Fitting a minibinder to a tetratricopeptide repeat protein

The target is a bacterial tetratricopeptide repeat protein, or possibly one domain of it: MNDAIERILLIRENREPGNEALLLYARTLSLRESGAADSAAATAREGLARFPNARIRYHWQYLLAEVARERGDHLAAIRYALMVADSTSKSRLVPYALKLAGDEIVLMGDDPAKALRLYQALLERYPASPLAPPVRAQVMEIRRKLQL

The starting binder has 72 residues: DDDEEDEDEIEMILEDIEVAMAKLLVLYFKLFEKRSSSSSSSDDDEEELIAEMASAESQLKALEKRLIAMLQ

The predicted pose of the binder on its target:
């Protein structure tokens, strides 16, 4: 019964195995907030390499998708976002990642059917998300252009 | 099943707790740096940081309380 409670208390006291992952994520956030996008990305890649199964890994991946998007690197942004939205992911970031990947596919102009599939997955799995109304509008616009 | 939905919710709350703790660490480091600066820090800036820390600590406490309730 108390194993989970004890683990929460150790995390709060900064003594849990895996405190290095938490500290590394805090450094990633600090670098991102300061505008050091390249350094934040490098720190996120370090976090993924050292702690590939950490619960926080989805936040490193999403940051990498965001930085890639800012650089105009559509393929990298899509790849990282799809890692966040992996079928086993329970992260709160999944709907944001689905939208990011879909938006990047649309910007490439390469495969609108793939963008539609990602948007539809968002709408089916997260109908109450604040992202749902703008994604619904985007789906309608894409279907109009494709005469579906 | 209900047990699997509870486990999913527990995982999401644990994720939220880790994010909140990381944000608090960032705020603690900012406060430490401001207090190490001898004269250039604004008192209003420090008060804002302390208020942000209090708000973040309250949110973390609420998440922890919610998790404890789910585990009992």
């Amino acid at each position: 019964m108390n194993d989970a409670i004890e683990r929460i208390l150790l995390i709060r006291e900064n003594r849990e195995p895996g405190n290095e992952a938490l500290l590394l994520y805090a450094r990633t956030l600090s670098l991102r907030e300061s505008g050091a996008a390249d350094s934040a990305a490098a720190t996120a890649r370090e976090g993924l390499a050292r702690f590939p199964n950490a619960r926080i890994r989805y936040h490193w991946q999403y940051l990498l998708a965001e930085v890639a998007r800012e650089r105009g690197d559509h393929l990298a942004a899509i790849r990282y976002a799809l890692m966040v939205a992996d079928s086993t992911s329970k992260s709160r970031l999944v709907p944001y990642a689905l939208k990011l990947a879909g938006d990047e596919i649309v910007l490439m102009g390469d495969d609108p059917a793939k963008a539609l599939r990602l948007y539809q997955a968002l709408l089916e799995r997260y109908p109450a998300s604040p992202l749902a109304p703008p994604v619904r509008a985007q789906v309608m616009e894409i279907r109009r252009k494709l005469q579906l | 099943d209900d047990d699997e939905e509870d486990e999913d919710e527990i995982e999401m709350i644990l994720e939220d707790i880790e994010v909140a703790m990381a944000k608090l660490l960032v705020l603690y480091f900012k406060l430490f740096e401001k207090r190490s600066s001898s004269s250039s820090s604004s008192d209003d800036d420090e008060e804002e940081l302390i208020a942000e820390m209090a708000s973040a600590e309250s949110q973390l406490k609420a998440l922890e309380k919610r998790l404890i309730a789910m585990l009992q």

The site is mostly helical. The binder's first helix lies across a nonpolar patch formed by target L22, Y25 and A26, and continues past target R55 and H59 to a loop carrying K90, S91 and R92. Its second helix sits near target I5, I8 and R12. All structures and outcomes here are computed, and none is measured in an assay. Each variant adds one or two replacements to the template, meaning the best design so far.

Is L14K with M53I predicted to enhance affinity, reduce it or be neutral? Result: Affinity-reducing. Binder L14 rests against target R55, whereas the lysine makes no lasting contact and the binder docks differently. Repulsion between positive charges is a plausible cause. Position 53, in the second helix, has no steady contact either way.

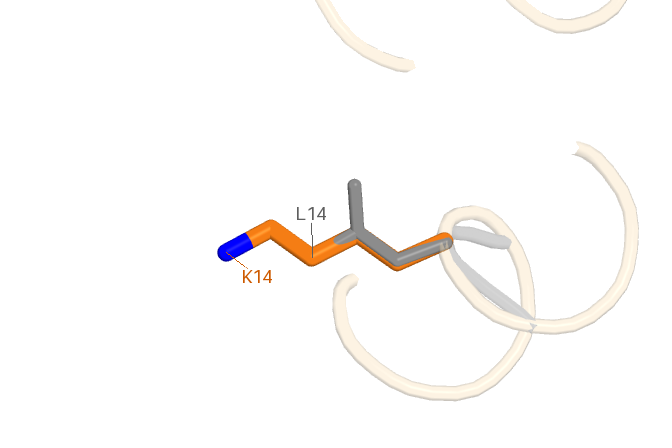
L14K, with the old binder laid onto the new pose: old side chains are gray, new ones orange and target residues blue, though none is near enough to draw here. Throughout, dashed lines are the polar contacts of just the one model drawn; the text goes by what most predictions agree on, which may be fewer bonds.

In the model, do E15S and D16R tighten or loosen the complex? Result: They loosen it greatly. Binder E15 hydrogen-bonds to target H59, S91 and the backbone of R92, while binder D16 forms a salt bridge with R92. The variant has no reliable placement. Serine probably cannot reach those partners, and arginine would face its own charge.

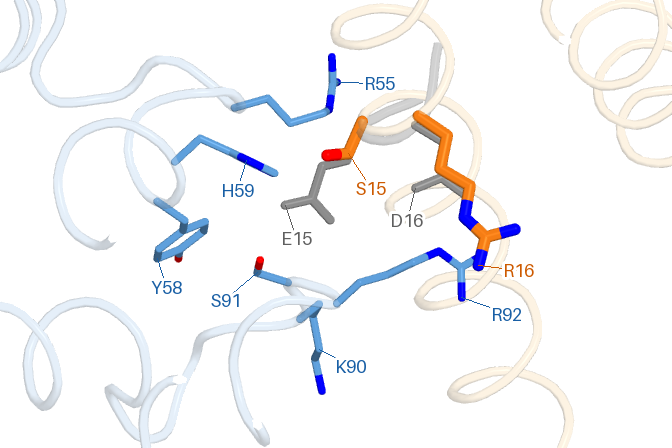
E15S and D16R, laid onto the earlier pose, near target R55, H59, S91 and R92.

Do L14F and V26A reduce predicted affinity? Result: Yes, they do. Binder L14 leans on target R55, and binder V26 on target A26 and S30. In the variant's different pose, the phenylalanine has no stable partner and the alanine only grazes target K114. Either the added bulk or the lost packing could be responsible.

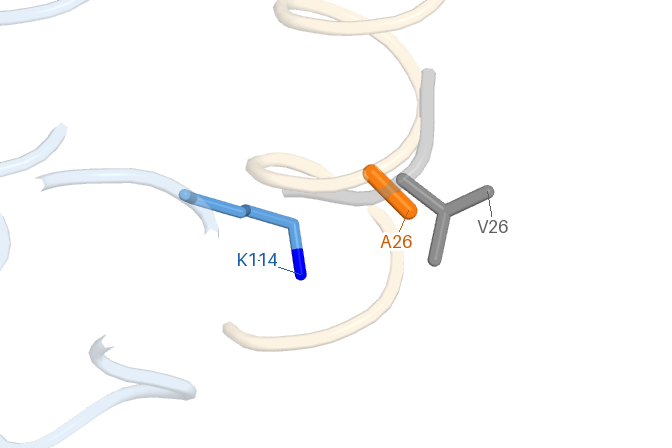
V26A near target K114, with the old binder laid onto the new pose.

Which is expected to bind more tightly, the M21Q variant or the template? Result: The template, by far. Binder M21 sits against target R12 and L22, and with glutamine the model finds no dependable pose. The two side chains are similar in length, which suggests that this spot needs nonpolar character.

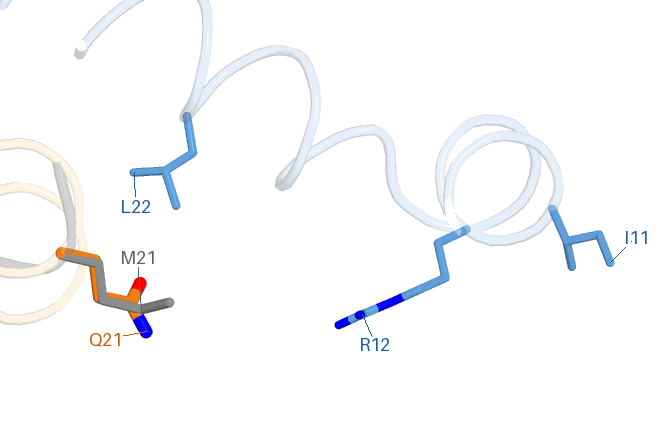
M21Q beside target I11, R12 and L22.

How does the model class E11R: affinity-enhancing, reducing or neutral? Result: Strongly affinity-reducing. Binder E11 makes a salt bridge with target R55, and reversing its charge leaves the docking uncertain. An attraction has probably become a repulsion.

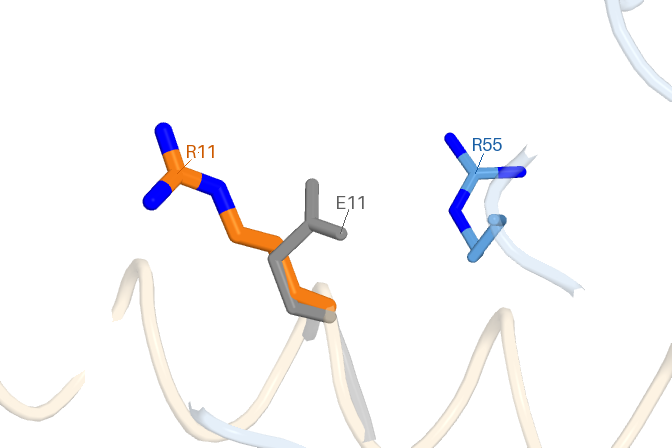
E11R beside target R55.

Do L14Y and Q72F tighten or loosen the modelled complex? Result: They loosen it. The tyrosine lies against target R55, just as the leucine does. At the binder's tail, Q72 brushes target M1 and I5, and phenylalanine gives up that light touch. Such small differences do not readily explain the decline.

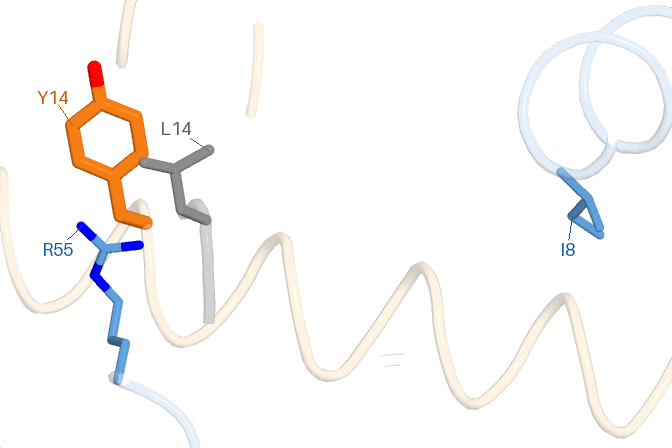
L14Y with target I8 and R55.

Do L14E and L25M lower the binder's computed affinity? Result: Yes, they lower it. Binder L14 contacts target R55, and binder L25 covers target L22 and A26. Glutamate might seem a natural partner for the arginine, but the variant cannot be placed with confidence, and the two effects cannot be separated.

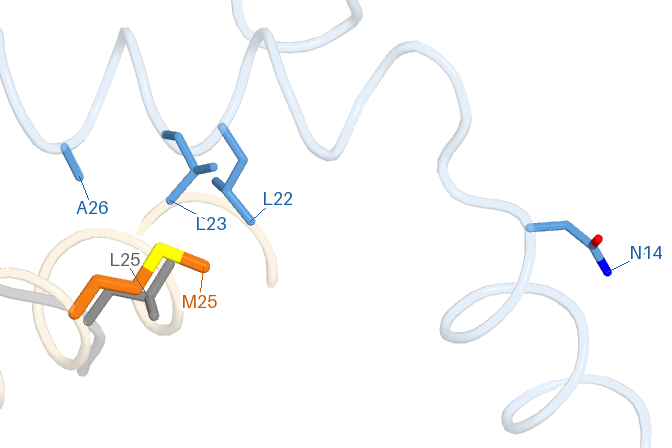
L25M near target L22, L23 and A26.

Which should bind more tightly in the model, the L14M variant or the template? Result: Neither; they look equivalent. Methionine keeps the contact with target R55, and binder E11 now also rests against that arginine. A flexible nonpolar chain seems an adequate substitute for leucine, and the template stays as it is.

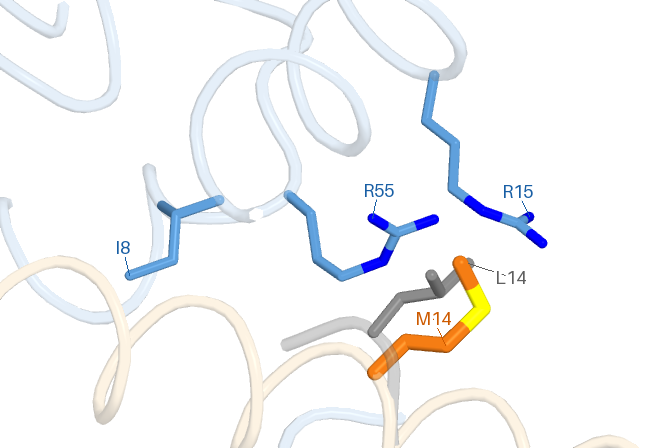
L14M with target I8, R15 and R55.

Is the predicted effect of V19L with M21I enhancing, reducing or neutral? Result: Affinity-enhancing. Binder V19 touches target H59, and the longer leucine reaches target Y25 too. Position 21 trades target R12 and L22 for I11. Binder V26 gains target L29 and binder F29 gains target A26, although binder L25 leaves target L22. A better nonpolar fit is the likely reason, with neither replacement tested alone. Both join the template.

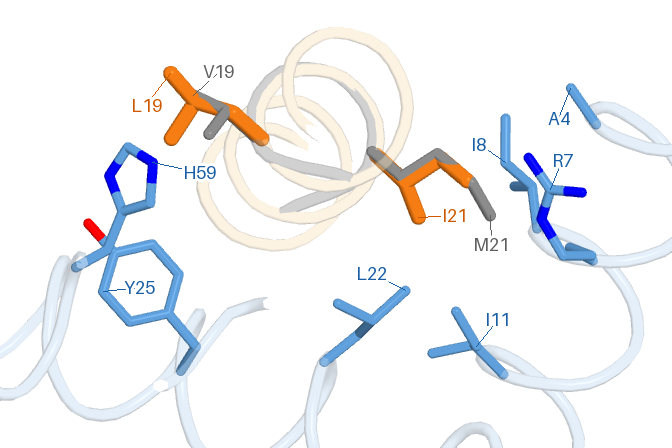
V19L and M21I near target I11, L22, Y25 and H59, with the old binder laid onto the new pose.

In the model, do E18K and K61L tighten or loosen the complex? Result: They loosen it sharply. Binder E18 lies on target L22 and forms a salt bridge with target R55. Lysine keeps neither contact, and the binder takes another pose. Position 61 has no steady partner before or after, so the charge reversal is the likelier cause.

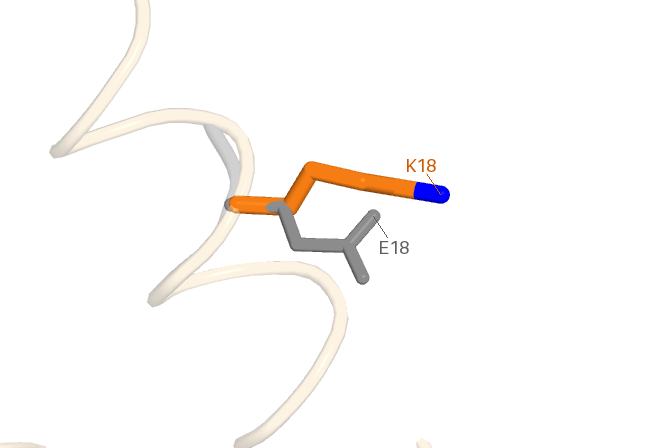
E18K, with the old binder laid onto the new pose and no target residue near enough to draw.

Do E15D and A22H reduce predicted affinity? Result: Yes, severely. Binder E15 hydrogen-bonds to target H59, S91 and the R92 backbone, and binder A22 fits against target Y25 and A26. No trustworthy pose emerges for the variant. Aspartate keeps the charge but may fall short of its partners, while histidine may crowd the space that alanine fills.

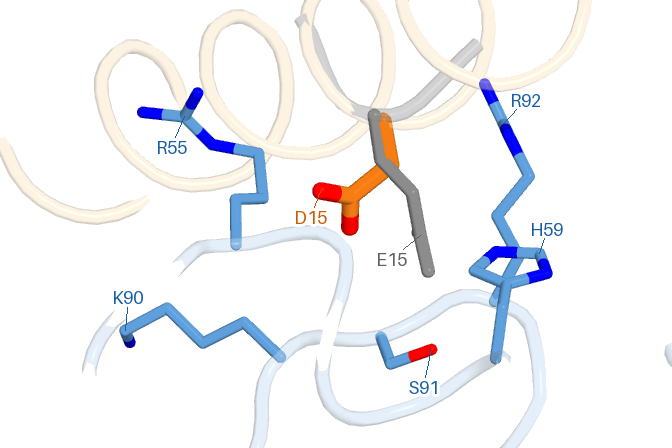
E15D, laid onto the earlier pose, near target R55, H59, S91 and R92.

Which does the model expect to bind more tightly, the variant with E18L and K61M or the template? Result: The template, by a wide margin. Leucine preserves the packing of binder E18 on target L22 and R55 but cannot form the salt bridge. Position 61 again makes no lasting contact. This suggests that position 18 needs its negative charge as well as its shape.

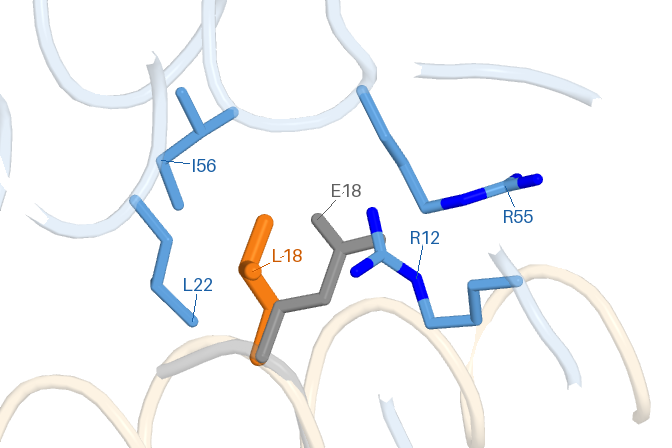
E18L among target R12, L22, R55 and I56.

Are D16M and F29L together predicted to be enhancing, reducing or neutral for affinity? Result: Strongly affinity-reducing. Methionine still touches target R92 but loses the salt bridge that binder D16 makes. Binder F29 rests on target L23 and A26, and the smaller leucine holds neither. The pose shifts, and although binder R66 moves away from the like-charged target R92, that apparently does not offset the losses.

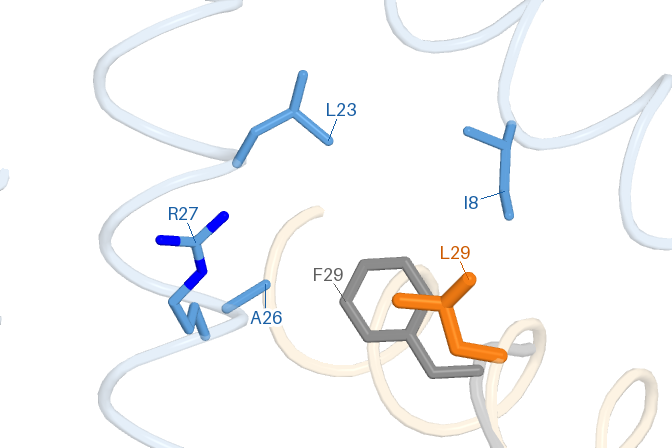
F29L near target I8, L23, A26 and R27.

Does I17R tighten or loosen the computed complex? Result: It tightens it. Binder I17 has no steady contact, and the arginine lands near target R7, a pairing of like charges that cannot itself explain a gain. The benefit may come from the accompanying shift in pose: binder L24 settles on target A4 and I8, binder L25 also reaches I8, and binder R66 leaves target R92. I17R is carried into the template.

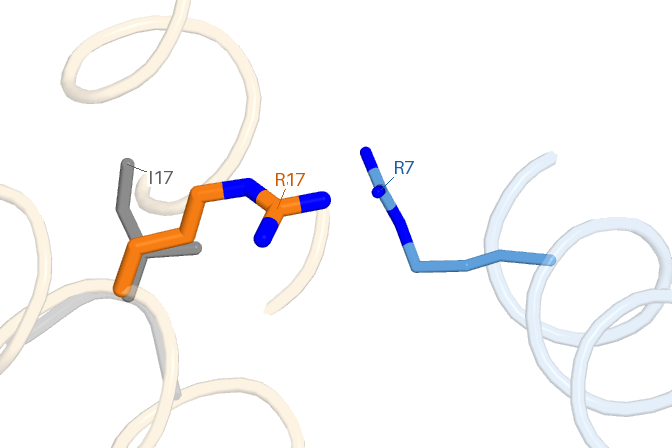
I17R beside target R7.

Does A22V reduce the binder's predicted affinity? Result: No, it leaves it about as is. Valine keeps the alanine's contacts with target Y25 and A26 and adds target L22. Nearby, gains and losses seem to cancel: binder I21 picks up target I11, for example, while binder L19 loses target Y25 and binder L24 loses target A4. The template keeps alanine.

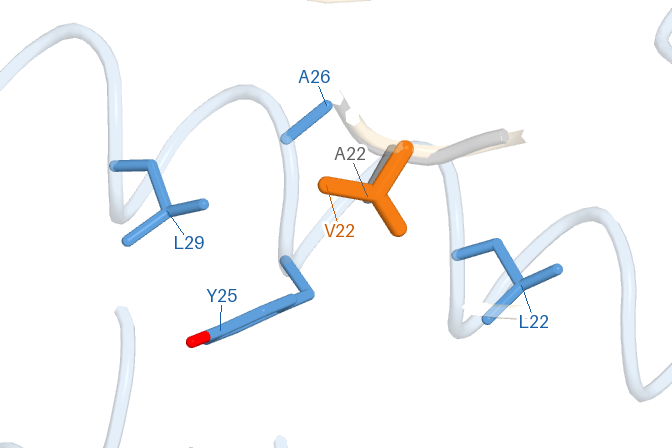
A22V against target L22, Y25, A26 and L29.

Which is predicted to bind more tightly, the variant with L25M and I50E or the template? Result: The template, by a long way. Binder L25 touches target I8, L23 and A26, and methionine swaps I8 for L22. Glutamate drops the faint contact of binder I50 with target N2. Binder R35 gains target M1, but binder L24 comes off target A4 and I8, so lost packing on the target's first helix may be the cost.

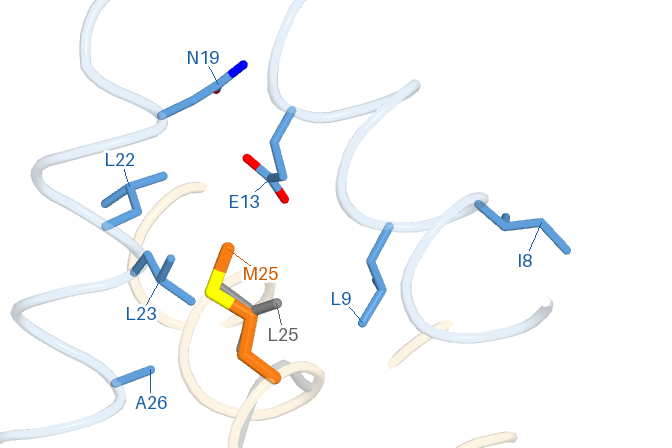
L25M near target I8, L22, L23 and A26.

How does the model class M12L: affinity-enhancing, reducing or neutral? Result: Affinity-neutral. Binder M12 lies against target R92, and leucine keeps that contact while also touching target S91. Either nonpolar side chain appears to suit this loop, and methionine stays in the template.

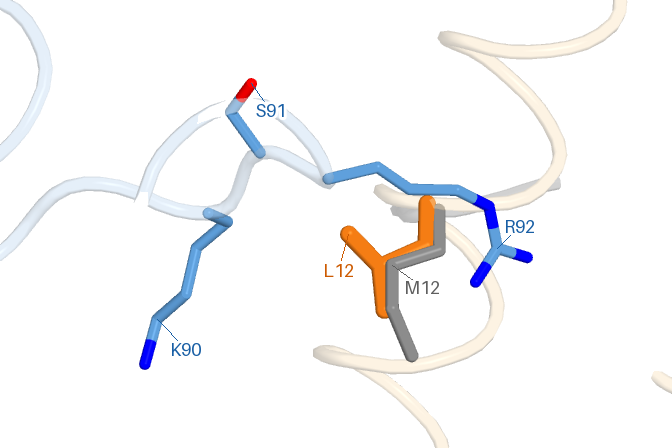
M12L beside target K90, S91 and R92.

In the model, does L24R tighten or loosen the complex? Result: It loosens it. Binder L24 covers target A4 and I8, while arginine finds no steady partner. The pose shifts, and binder L25 and Y28 both lose target I8. Binder R17 gains a salt bridge with target E16, but this seems a poor exchange for the nonpolar packing.

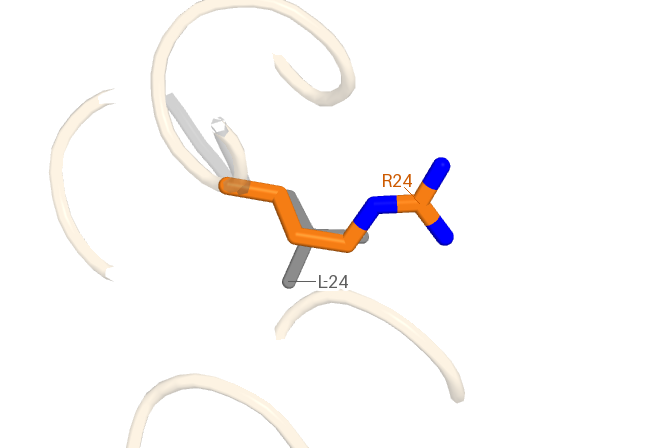
L24R, with the old binder laid onto the new pose and no target residue near enough to draw.

Do E18D and L25M reduce computed affinity? Result: Yes, they reduce it. Aspartate keeps the salt bridge with target R55 and the contact with target L22, but unlike glutamate it does not pack against R55. Methionine retains the leucine's partners and adds target L22. Elsewhere, binder Y28 loses its hydrogen bond to target R12, and binder L24 loses target A4. Either replacement could have disturbed the fit.

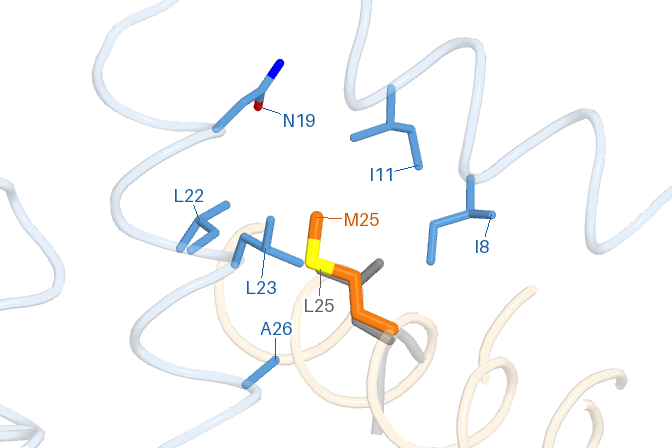
L25M near target I8, I11, L22, L23 and A26.

The best design overall carries I17R, V19L and M21I, and is predicted to bind far better than the start, with a confidently modelled interface: DDDEEDEDEIEMILEDRELAIAKLLVLYFKLFEKRSSSSSSSDDDEEELIAEMASAESQLKALEKRLIAMLQ

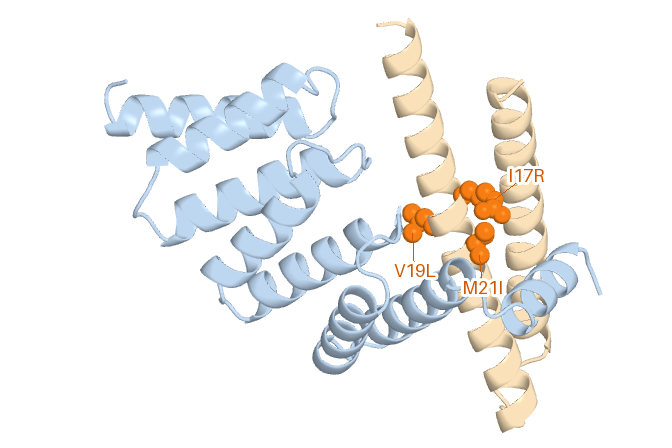
The final complex, with the target pale blue, the binder pale orange and the side chains that differ from the start as orange spheres.

The predictions favor a binder that meets the target's positive charges with acids. Binder E11 and E18 pair with target R55, D16 with target R92, and D8 with target K90, while binder E15 hydrogen-bonds to target H59, S91 and the R92 backbone. In the final model, binder E57 and E64 also pair with target R7, binder K61 with target D3, and binder K30 with target E33.

Further along the binder's first helix, the predictions favor nonpolar side chains: L19 on target Y25 and H59, I21 on target L22, L24 and L25 on target I8, and V26 and F29 on target A26. Binder Y28 adds packing and a hydrogen bond to target R12. Leucine and methionine both serve at binder positions 12 and 14, as do alanine and valine at 22. Arginine is favored over isoleucine at 17, probably through its effect on the pose.

The clearest things to avoid are a positive charge at binder position 11, glutamine at 21 and arginine at 24. Variants that remove or shorten the acids at 15, 16 or 18, or put methionine at 25, also fare worse in the model, though each carries a second replacement that may share the blame.